# An antibody Fv against ribosome hibernation promoting factor

Let's begin with a single asparagine. It sits on a helix of our target, ribosome hibernation promoting factor from the PVC group of bacteria, and our starting antibody Fv surrounds it with polar and aromatic side chains. Every structure here is computed, and every effect on binding is a judgement from the modelled interface, not a measurement.

Here is the target, which may be one domain of the protein: MQVSITGRHLNVTDNVKAHVEEKLERCLGVFPRIETIRVILDQEARENVSEVIIQASNHIRVTAKERSENLYDAIDRSIEHAERQMRKERDKVQDHHK

And here is the starting Fv: VH: QVQLQESGAELVRPGASVKLSCKASGYTFTYFDMNWVKQRPGQGLEWIGNIFPGIPYANYNQKFKDKATLTVDKSSNTAYIQLSSPTSEDSAVYYCTREGNYIDYWGQGTTLTVSA VL: DIQLTQSPALMSASPGEKVTMTCSASSSISNIYWYQQKPRSSPKPWIYLTSKLDSGVPARFSGSGSGTSYSLTISSMEAEDAATYYCQQSGSSYYTFGGGTKLELK

The predicted pose of the binder on its target:
């Protein structure tokens, strides 16, 4: 699983990178079909945006975007949102193979 | 309300390890980095390092990597700095600082005096 | 390692004067942060993201700059503005403070 983290209007610190990577592994590491994850972070004054874009096999693409006054909270909610979307996609595939 | 309650003033002998504390309240401890900053009497601010409590994960100014150890206790919302083998050069005020999008709160500082 | 050089180290201004102090970086940075410190007190957040005033900071303060050159300006000096001002930058794994500019009331 290839992960890229991009910052717009902020310097992505090593602390933020470490948190993103740990959170992604914990929430998304259970999905073996994921090929790439892009995390796009943006910050202006007191508003933070985290967007997670997942590409997986079988043309699966999931996007989740969250806003918060705290960057770590925006990250956590966006990854958890993306996890819920990936679970829905997995459930669709499993149901059709029955 | 955000509070950073630093431990009280310390007087130590050279070589006696010392551990200063910073108890945080009024916010989600694991959602903010904690920085430590040194200020010698009549002098400027010097960044020692920071720690992200969630993992945890710490970064150090190269000057302090053999002097300072940063830790946290998530159960008590407390950050610590331990100074090894203190000398008179370590006599200073030590600040803990909370960092959200920027350093937005400073503790009151802990005065460390290393006796001659 | 990015070095921040503040100039001047010491300056004086009379009430009503315009004050400008500078912070120069050894290489290009994205933003600068400013802190005000009075004697026997902790530093206070003052200006963030180069130009944005922290809560409660008087409107006579402004920040500007880009690349390697940044400044803090007071449009009209007041007695309570006498303090030491520090600039700060955030790298990916380490932070740097400038040496400070001490501003005295003339």
């Amino acid at each position: 699983m290839q992960v890229s983290i991009t910052g717009r209007h902020l310097n992505v610190t090593d602390n933020v990178k470490a948190h993103v990577e740990e959170k992604l592994e914990r929430c998304l590491g259970v999905f073996p079909r994921i090929e790439t994850i892009r995390v796009i972070l943006d910050q202006e004054a007191r508003e933070n945006v985290s967007e997670v874009i997942i590409q997986a096999s079988n043309h699966i693409r999931v996007t989740a975007k969250e806003r918060s006054e705290n960057l770590y909270d925006a990250i956590d909610r966006s990854i958890e949102h993306a996890e819920r979307q990936m679970r829905k996609e997995r459930d669709k595939v499993q149901d059709h193979h029955k | 309300q955000v509070q950073l309650q630093e431990s009280g003033a310390e007087l130590v002998r050279p070589g006696a390890s010392v551990k200063l504390s910073c108890k945080a309240s009024g916010y989600t401890f694991t959602y903010f980095d904690m920085n430590w900053v040194k200020q010698r009497p009549g002098q400027g601010l010097e960044w020692i390092g920071n720690i992200f409590p969630g993992i945890p994960y710490a970064n150090y100014n190269q000057k302090f990597k053999d002097k300072a150890t940063l830790t946290v206790d998530k159960s008590s919302n407390t950050a610590y700095i331990q100074l090894s083998s203190p000398t008179s050069e370590d006599s200073a005020v030590y600040y803990c600082t909370r960092e959200g999008n920027y350093i937005d709160y400073w503790g009151q500082g802990t005065t460390l005096t290393v006796s001659a | 390692d990015i070095q921040l050089t503040q100039s001047p180290a010491l300056m004086s201004a009379s009430p009503g004067e315009k004050v400008t102090m500078t912070c120069s970086a050894s290489s290009s940075i994205s933003n600068i942060y400013w802190y005000q410190q009075k004697p026997r007190s902790s530093p206070k957040p003052w200006i963030y993201l180069t130009s944005k005033l922290d809560s409660g900071v008087p409107a006579r303060f402004s920040g500007s700059g880009s690349g390697t050159s940044y400044s803090l300006t007071i449009s009209s000096m007041e007695a309570e503005d006498a303090a030491t001002y520090y600039c700060q930058q955030s790298g990916s794994s380490y932070y740097t403070f400038g040496g400070g500019t001490k501003l005295e009331l003339k």

Numbering runs sequentially along each chain, without an antibody numbering scheme. Binder residues carry the label VH or VL.

Our asparagine is target Asn15. It forms hydrogen bonds with VH Asp33, Asn50 and Asn59, while VH Phe52 and Tyr57 rest against it. Nearby, CDR-H1 meets the target around Asn70 and Tyr72, CDR-H3 reaches target Gln43 and Asn48 on the strands, and CDR-L3 lies along target Asn11 and Asp14. We compare each design with the baseline, meaning the best design so far.

## 1. VH N101R

In the N101R variant, the binder's predicted hold on the target is far weaker. VH Asn101, in CDR-H3, hydrogen-bonds to target Gln43, Asn48 and the backbone of Ala45. With arginine there, the complex cannot be placed reliably, so we have no new contacts to read. A compact amide can both donate and accept hydrogen bonds, and a long, charged donor probably cannot fit the same arrangement. We keep asparagine.

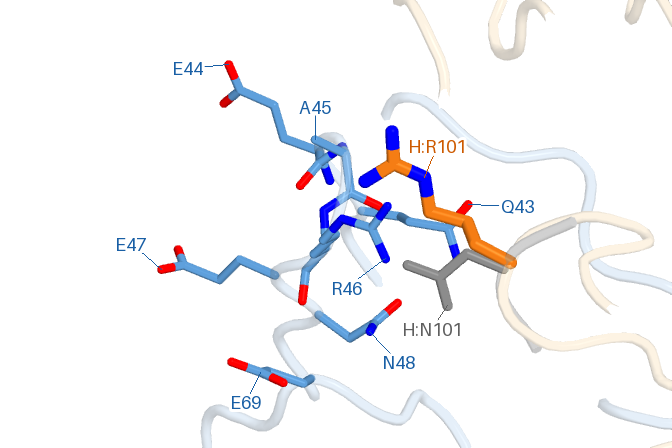
VH N101R, laid onto the earlier design's pose near target Gln43, Ala45 and Asn48, with the old side chain gray, the new one orange and target residues blue. Here and below, any dashes link polar atoms that lie close in one sampled model; the text follows the consensus of the predictions, so the two can differ.

## 2. VH F52Y

Next is F52Y, a predicted improvement on the baseline. VH Phe52, in CDR-H2, lies against target Asn15, His19 and Tyr72. Tyrosine keeps all of that and adds a hydrogen bond to His19. Meanwhile, VH Tyr31 switches its side-chain hydrogen bond from target Asp76 to Asp73.

The likely lesson is that a ring with a polar neighbour can profit from a hydroxyl without giving up its packing. F52Y enters the baseline.

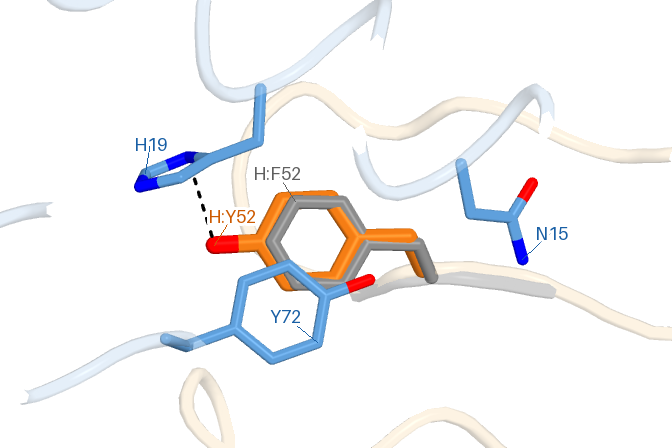
VH F52Y with target Asn15, His19 and Tyr72.

## 3. VL G91K

With G91K, modelled recognition of the target is poorer than in the baseline. VL Gly91, in CDR-L3, hydrogen-bonds to target Asn11 through its backbone, whereas lysine only grazes that residue. VL Ser92 also loses its backbone bond to target Asp14, although VL Ser93 picks up a bond to the Asp14 backbone.

This loop binds largely through its main chain, and glycine may allow a shape that lysine disturbs. Glycine stays.

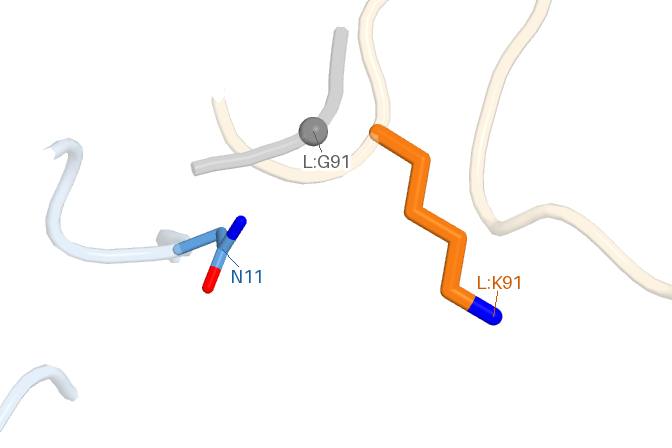
VL G91K beside target Asn11.

## 4. VH F32Y

Variant F32Y behaves in the prediction much like the baseline. VH Phe32, in CDR-H1, makes only glancing contact with target Asn70 and Tyr72, and tyrosine does the same. This is the chemical change we made at VH position 52, but here the hydroxyl finds no partner on the target. We stay with phenylalanine.

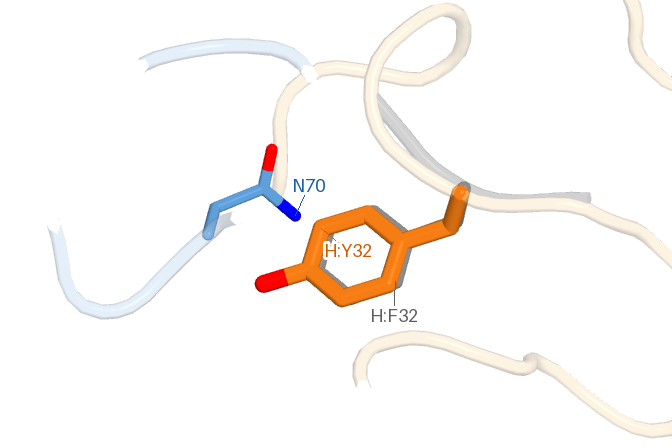
VH F32Y beside target Asn70.

## 5. VH I55N

If we make I55N, the baseline is expected to remain the better binder by a wide margin. VH Ile55, in CDR-H2, rests on Ala18 of the target helix. With asparagine, the model gives no trustworthy arrangement of the complex.

An alanine methyl offers an amide nothing to bond with, so we may be trading a small hydrophobic contact for an unsatisfied polar group. Isoleucine remains.

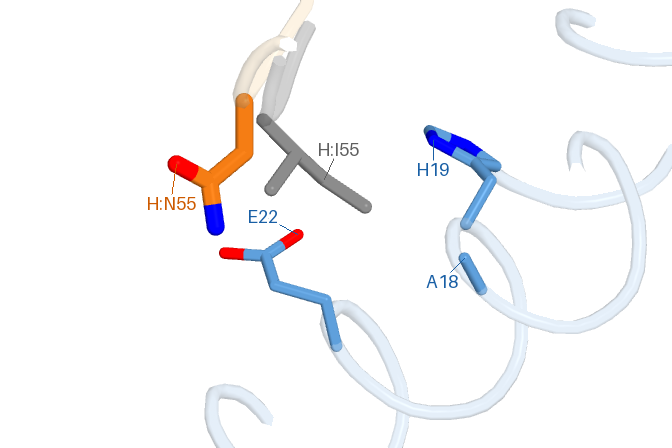
VH I55N near target Ala18, His19 and Glu22.

## 6. VH N101S

In the N101S variant, the computed grip on the target is much weaker. Serine retains the hydrogen bond to target Gln43 but loses those to Asn48 and the Ala45 backbone. Elsewhere, VL Leu49 gains contact with target Gln43, and VH Ile55 comes away from target Ala18.

Both a longer and a shorter side chain have now done badly here. That suggests the site needs asparagine's particular reach and bonding pattern, so we retain it.

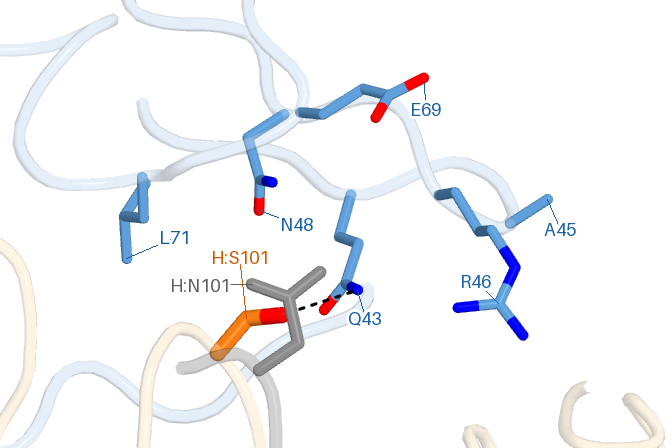
VH N101S among target residues including Gln43, Ala45 and Asn48.

## 7. VH I55L

For I55L, the prediction is essentially no change from the baseline. Leucine covers target Ala18 as isoleucine does, and it also reaches Glu22, a turn further along the helix. The extra contact brings no evident benefit.

Set beside the asparagine result, this suggests that hydrophobic character matters more here than exact branching. The baseline keeps isoleucine.

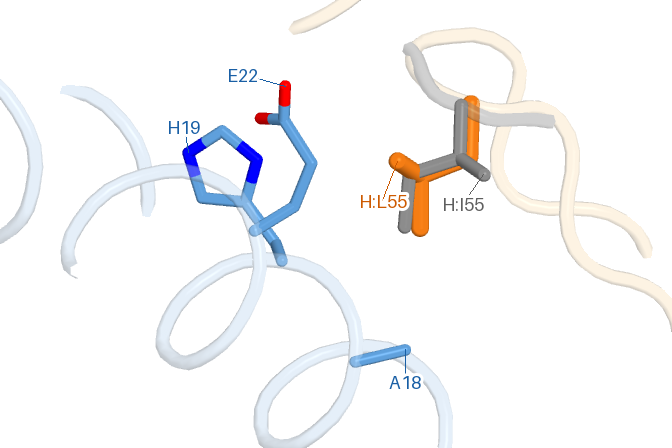
VH I55L near target Ala18, His19 and Glu22.

## 8. VH F32H

With F32H, predicted recognition falls far below the baseline. Where phenylalanine only brushes the target, histidine makes a hydrogen bond to target Asn70. Across the interface, VL Ser93 loses contact with target Asp14.

Notice that a new hydrogen bond does not guarantee a better design. The contacts hardly explain a drop this large, but the smaller, more polar ring may support CDR-H1 less well. We leave this mutation behind.

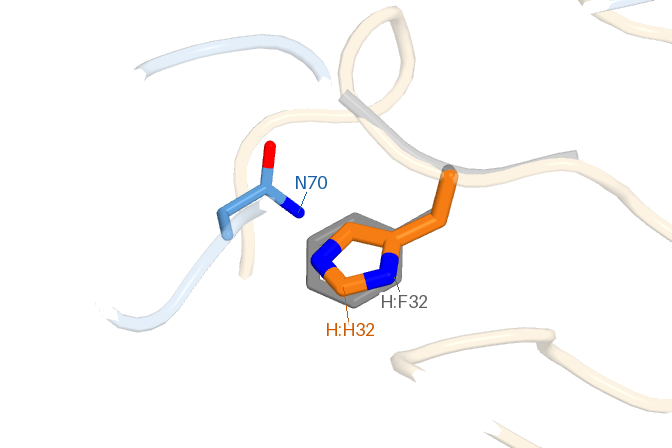
VH F32H beside target Asn70.

## 9. VH F32I

Variant F32I comes out as a severely compromised binder in the model. Isoleucine still skims target Asn70 but loses the faint contact with Tyr72. Its neighbour, VH Tyr31, moves its hydrogen bond from target Asp73 back to Asp76.

Again the contact changes are small. Since tyrosine is tolerated while histidine and isoleucine are not, I would infer that a six-membered aromatic ring helps shape this loop, and that hydrophobicity alone is insufficient. Phenylalanine stays.

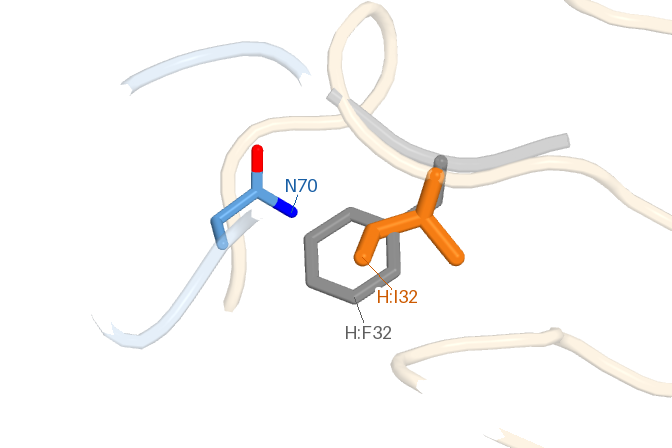
VH F32I beside target Asn70.

## 10. VH Y31I

If Y31I goes ahead, the baseline is predicted to be the better binder. VH Tyr31 lies against target Asn70, Tyr72 and Asp73, bonding to Asn70 through its backbone and to Asp73 through its side chain. Isoleucine preserves the backbone bond and the contacts with Asn70 and Tyr72, but loses Asp73 entirely.

The cost probably comes from removing a hydroxyl that can reach the acidic face of this target helix. We keep tyrosine.

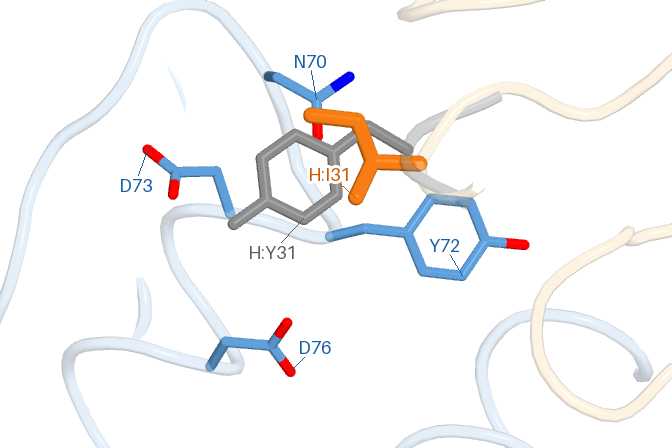
VH Y31I with target Asn70, Tyr72, Asp73 and Asp76.

## 11. VH A58T

In the A58T variant, the binder's modelled hold on the target is stronger. Neither alanine nor threonine at this CDR-H2 position makes consistent contact with the target, and the one change noted elsewhere is that VL Lys52 leaves target Ala45.

The contacts do not explain the gain. Threonine might steady the segment carrying VH Tyr57 and Asn59, which both meet target Asn15, but that is conjecture. A58T joins F52Y in the baseline.

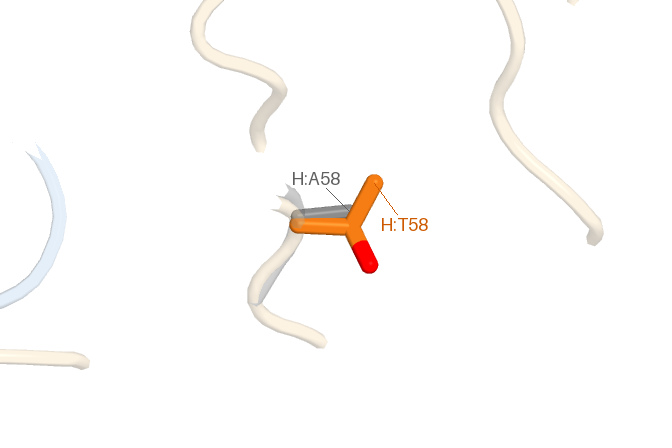
VH A58T, with no target residue close enough to be drawn.

## 12. VH Y57K

Now Y57K, which brings no appreciable change in predicted binding. VH Tyr57 lies along target Asp14, Asn15 and Ala18, and lysine covers the same residues. VL Tyr48 and Lys52 gain contact with target Ala45, while VH Ile55 loses a contact with target Glu22 that it makes in the current baseline.

Lysine's long aliphatic stem can apparently stand in for the ring, though its charge earns no clear advantage near Asp14. Tyrosine remains.

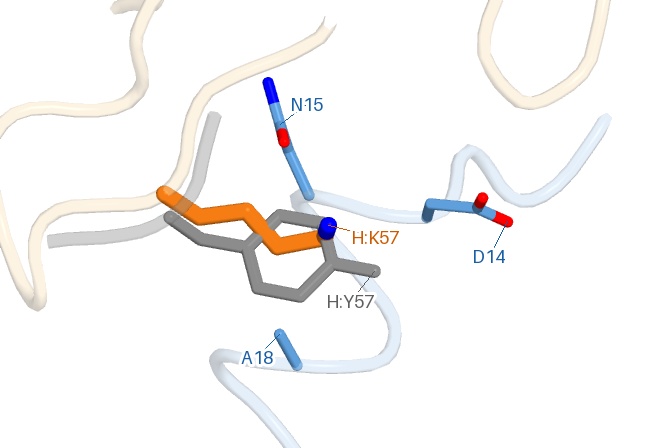
VH Y57K with target Asp14, Asn15 and Ala18.

## 13. VH F32Y

With F32Y, now on the baseline carrying VH Thr58, computed recognition is about equal to that of the baseline. Either ring sits at the very edge of target Asn70 and Tyr72, and VL Lys52 regains contact with target Ala45. The hydroxyl therefore looks neutral in both backgrounds, and we do not adopt it.

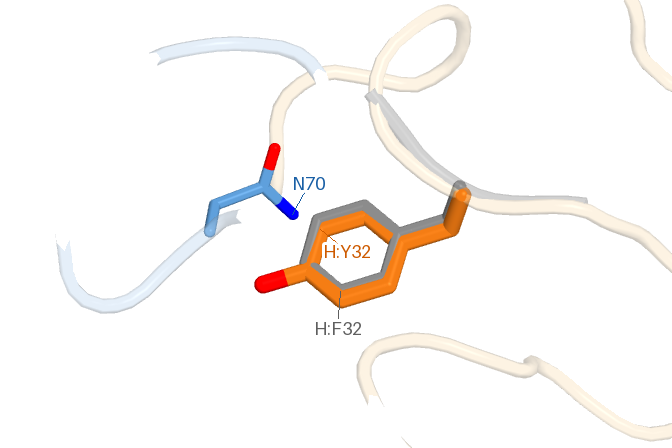
VH F32Y beside target Asn70.

## 14. VH G100N

Variant G100N is predicted to be a much poorer binder. VH Gly100, in CDR-H3, has no lasting contact with the target. Asparagine meets target Asn70 and hydrogen-bonds to the backbones of Glu69 and Leu71. In addition, VH Asn101 touches target Leu71, VL Tyr48 touches target Ala45 and VL Leu49 touches target Gln43, while VH Ile55 loses target Glu22.

The interface looks richer, so contacts alone would mislead us. Perhaps the loop needs glycine's backbone freedom, or the added side chain crowds the fit. We keep glycine.

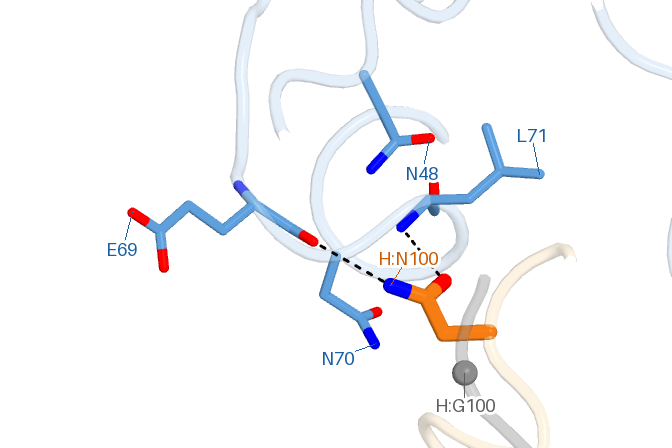
VH G100N with target Asn48, Glu69, Asn70 and Leu71.

## 15. VL K52Y

If we introduce K52Y, the baseline is expected to be roughly matched. VL Lys52, in CDR-L2, has no dependable target contact in this baseline, whereas tyrosine settles against target Ala45. VL Tyr48 gains contact with target Ala45 and Arg46, VL Leu49 reaches target Gln43, and VH Ile55 loses target Glu22.

Extra contact at this rim seems to buy little, so lysine stays.

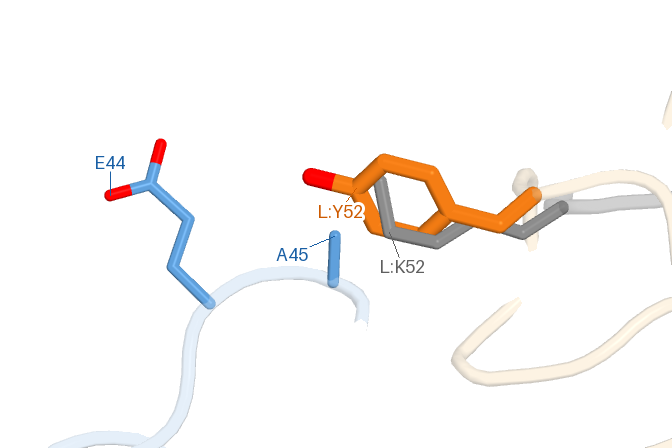
VL K52Y near target Glu44 and Ala45.

## 16. VL D54E

In the D54E variant, the predicted hold on the target is about the same. Neither aspartate nor glutamate at this CDR-L2 position engages the target consistently. Lengthening an acidic side chain away from the interface plausibly changes little, and we keep aspartate.

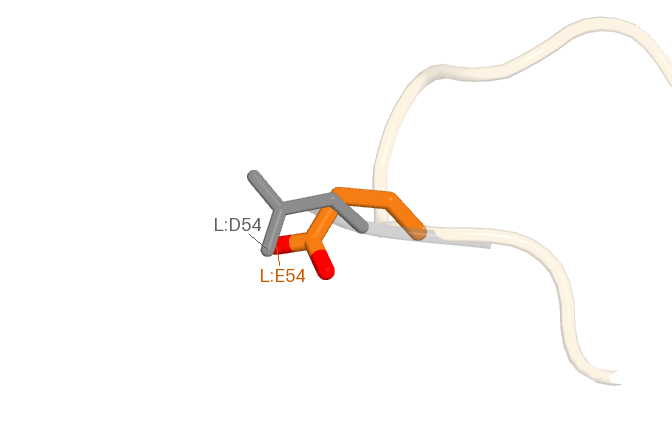
VL D54E, with no target residue close enough to be drawn.

## What this target wants

The best design carries VH F52Y and VH A58T. Its interface is modelled with confidence, and it is predicted to bind better than the starting Fv.

Here is its sequence: VH: QVQLQESGAELVRPGASVKLSCKASGYTFTYFDMNWVKQRPGQGLEWIGNIYPGIPYTNYNQKFKDKATLTVDKSSNTAYIQLSSPTSEDSAVYYCTREGNYIDYWGQGTTLTVSA VL: DIQLTQSPALMSASPGEKVTMTCSASSSISNIYWYQQKPRSSPKPWIYLTSKLDSGVPARFSGSGSGTSYSLTISSMEAEDAATYYCQQSGSSYYTFGGGTKLELK

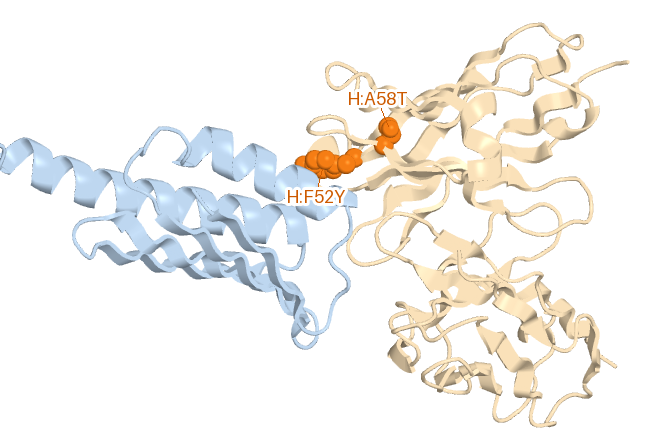
The whole final complex, with the target pale blue, the binder pale orange and side chains that differ from the start as orange spheres.

The predictions favor a polar and aromatic cradle around target Asn15. VH Asp33, Asn50 and Asn59 supply its hydrogen bonds, although we never vary them. Beside them, the models prefer VH Tyr52, whose ring rests on the target while its hydroxyl can reach His19. Target Ala18 suits an aliphatic partner at VH position 55, either isoleucine or leucine, while VH position 57 accepts tyrosine or lysine.

Further out, the predictions favor VH Tyr31 facing target Asp73, VH Asn101 facing target Gln43 and Asn48, and a CDR-L3 backbone free to bond with target Asn11 and Asp14. They also favor residues with little direct contact: phenylalanine or tyrosine at VH position 32, threonine at VH position 58 and glycine at VH position 100.

They argue against a polar amide over target Ala18, a longer or shorter substitute for VH Asn101, loss of the six-membered ring at VH position 31 or 32, and bulk in place of VH Gly100 or VL Gly91. On this target, the models favor an added hydrogen bond when it comes with the existing fit preserved.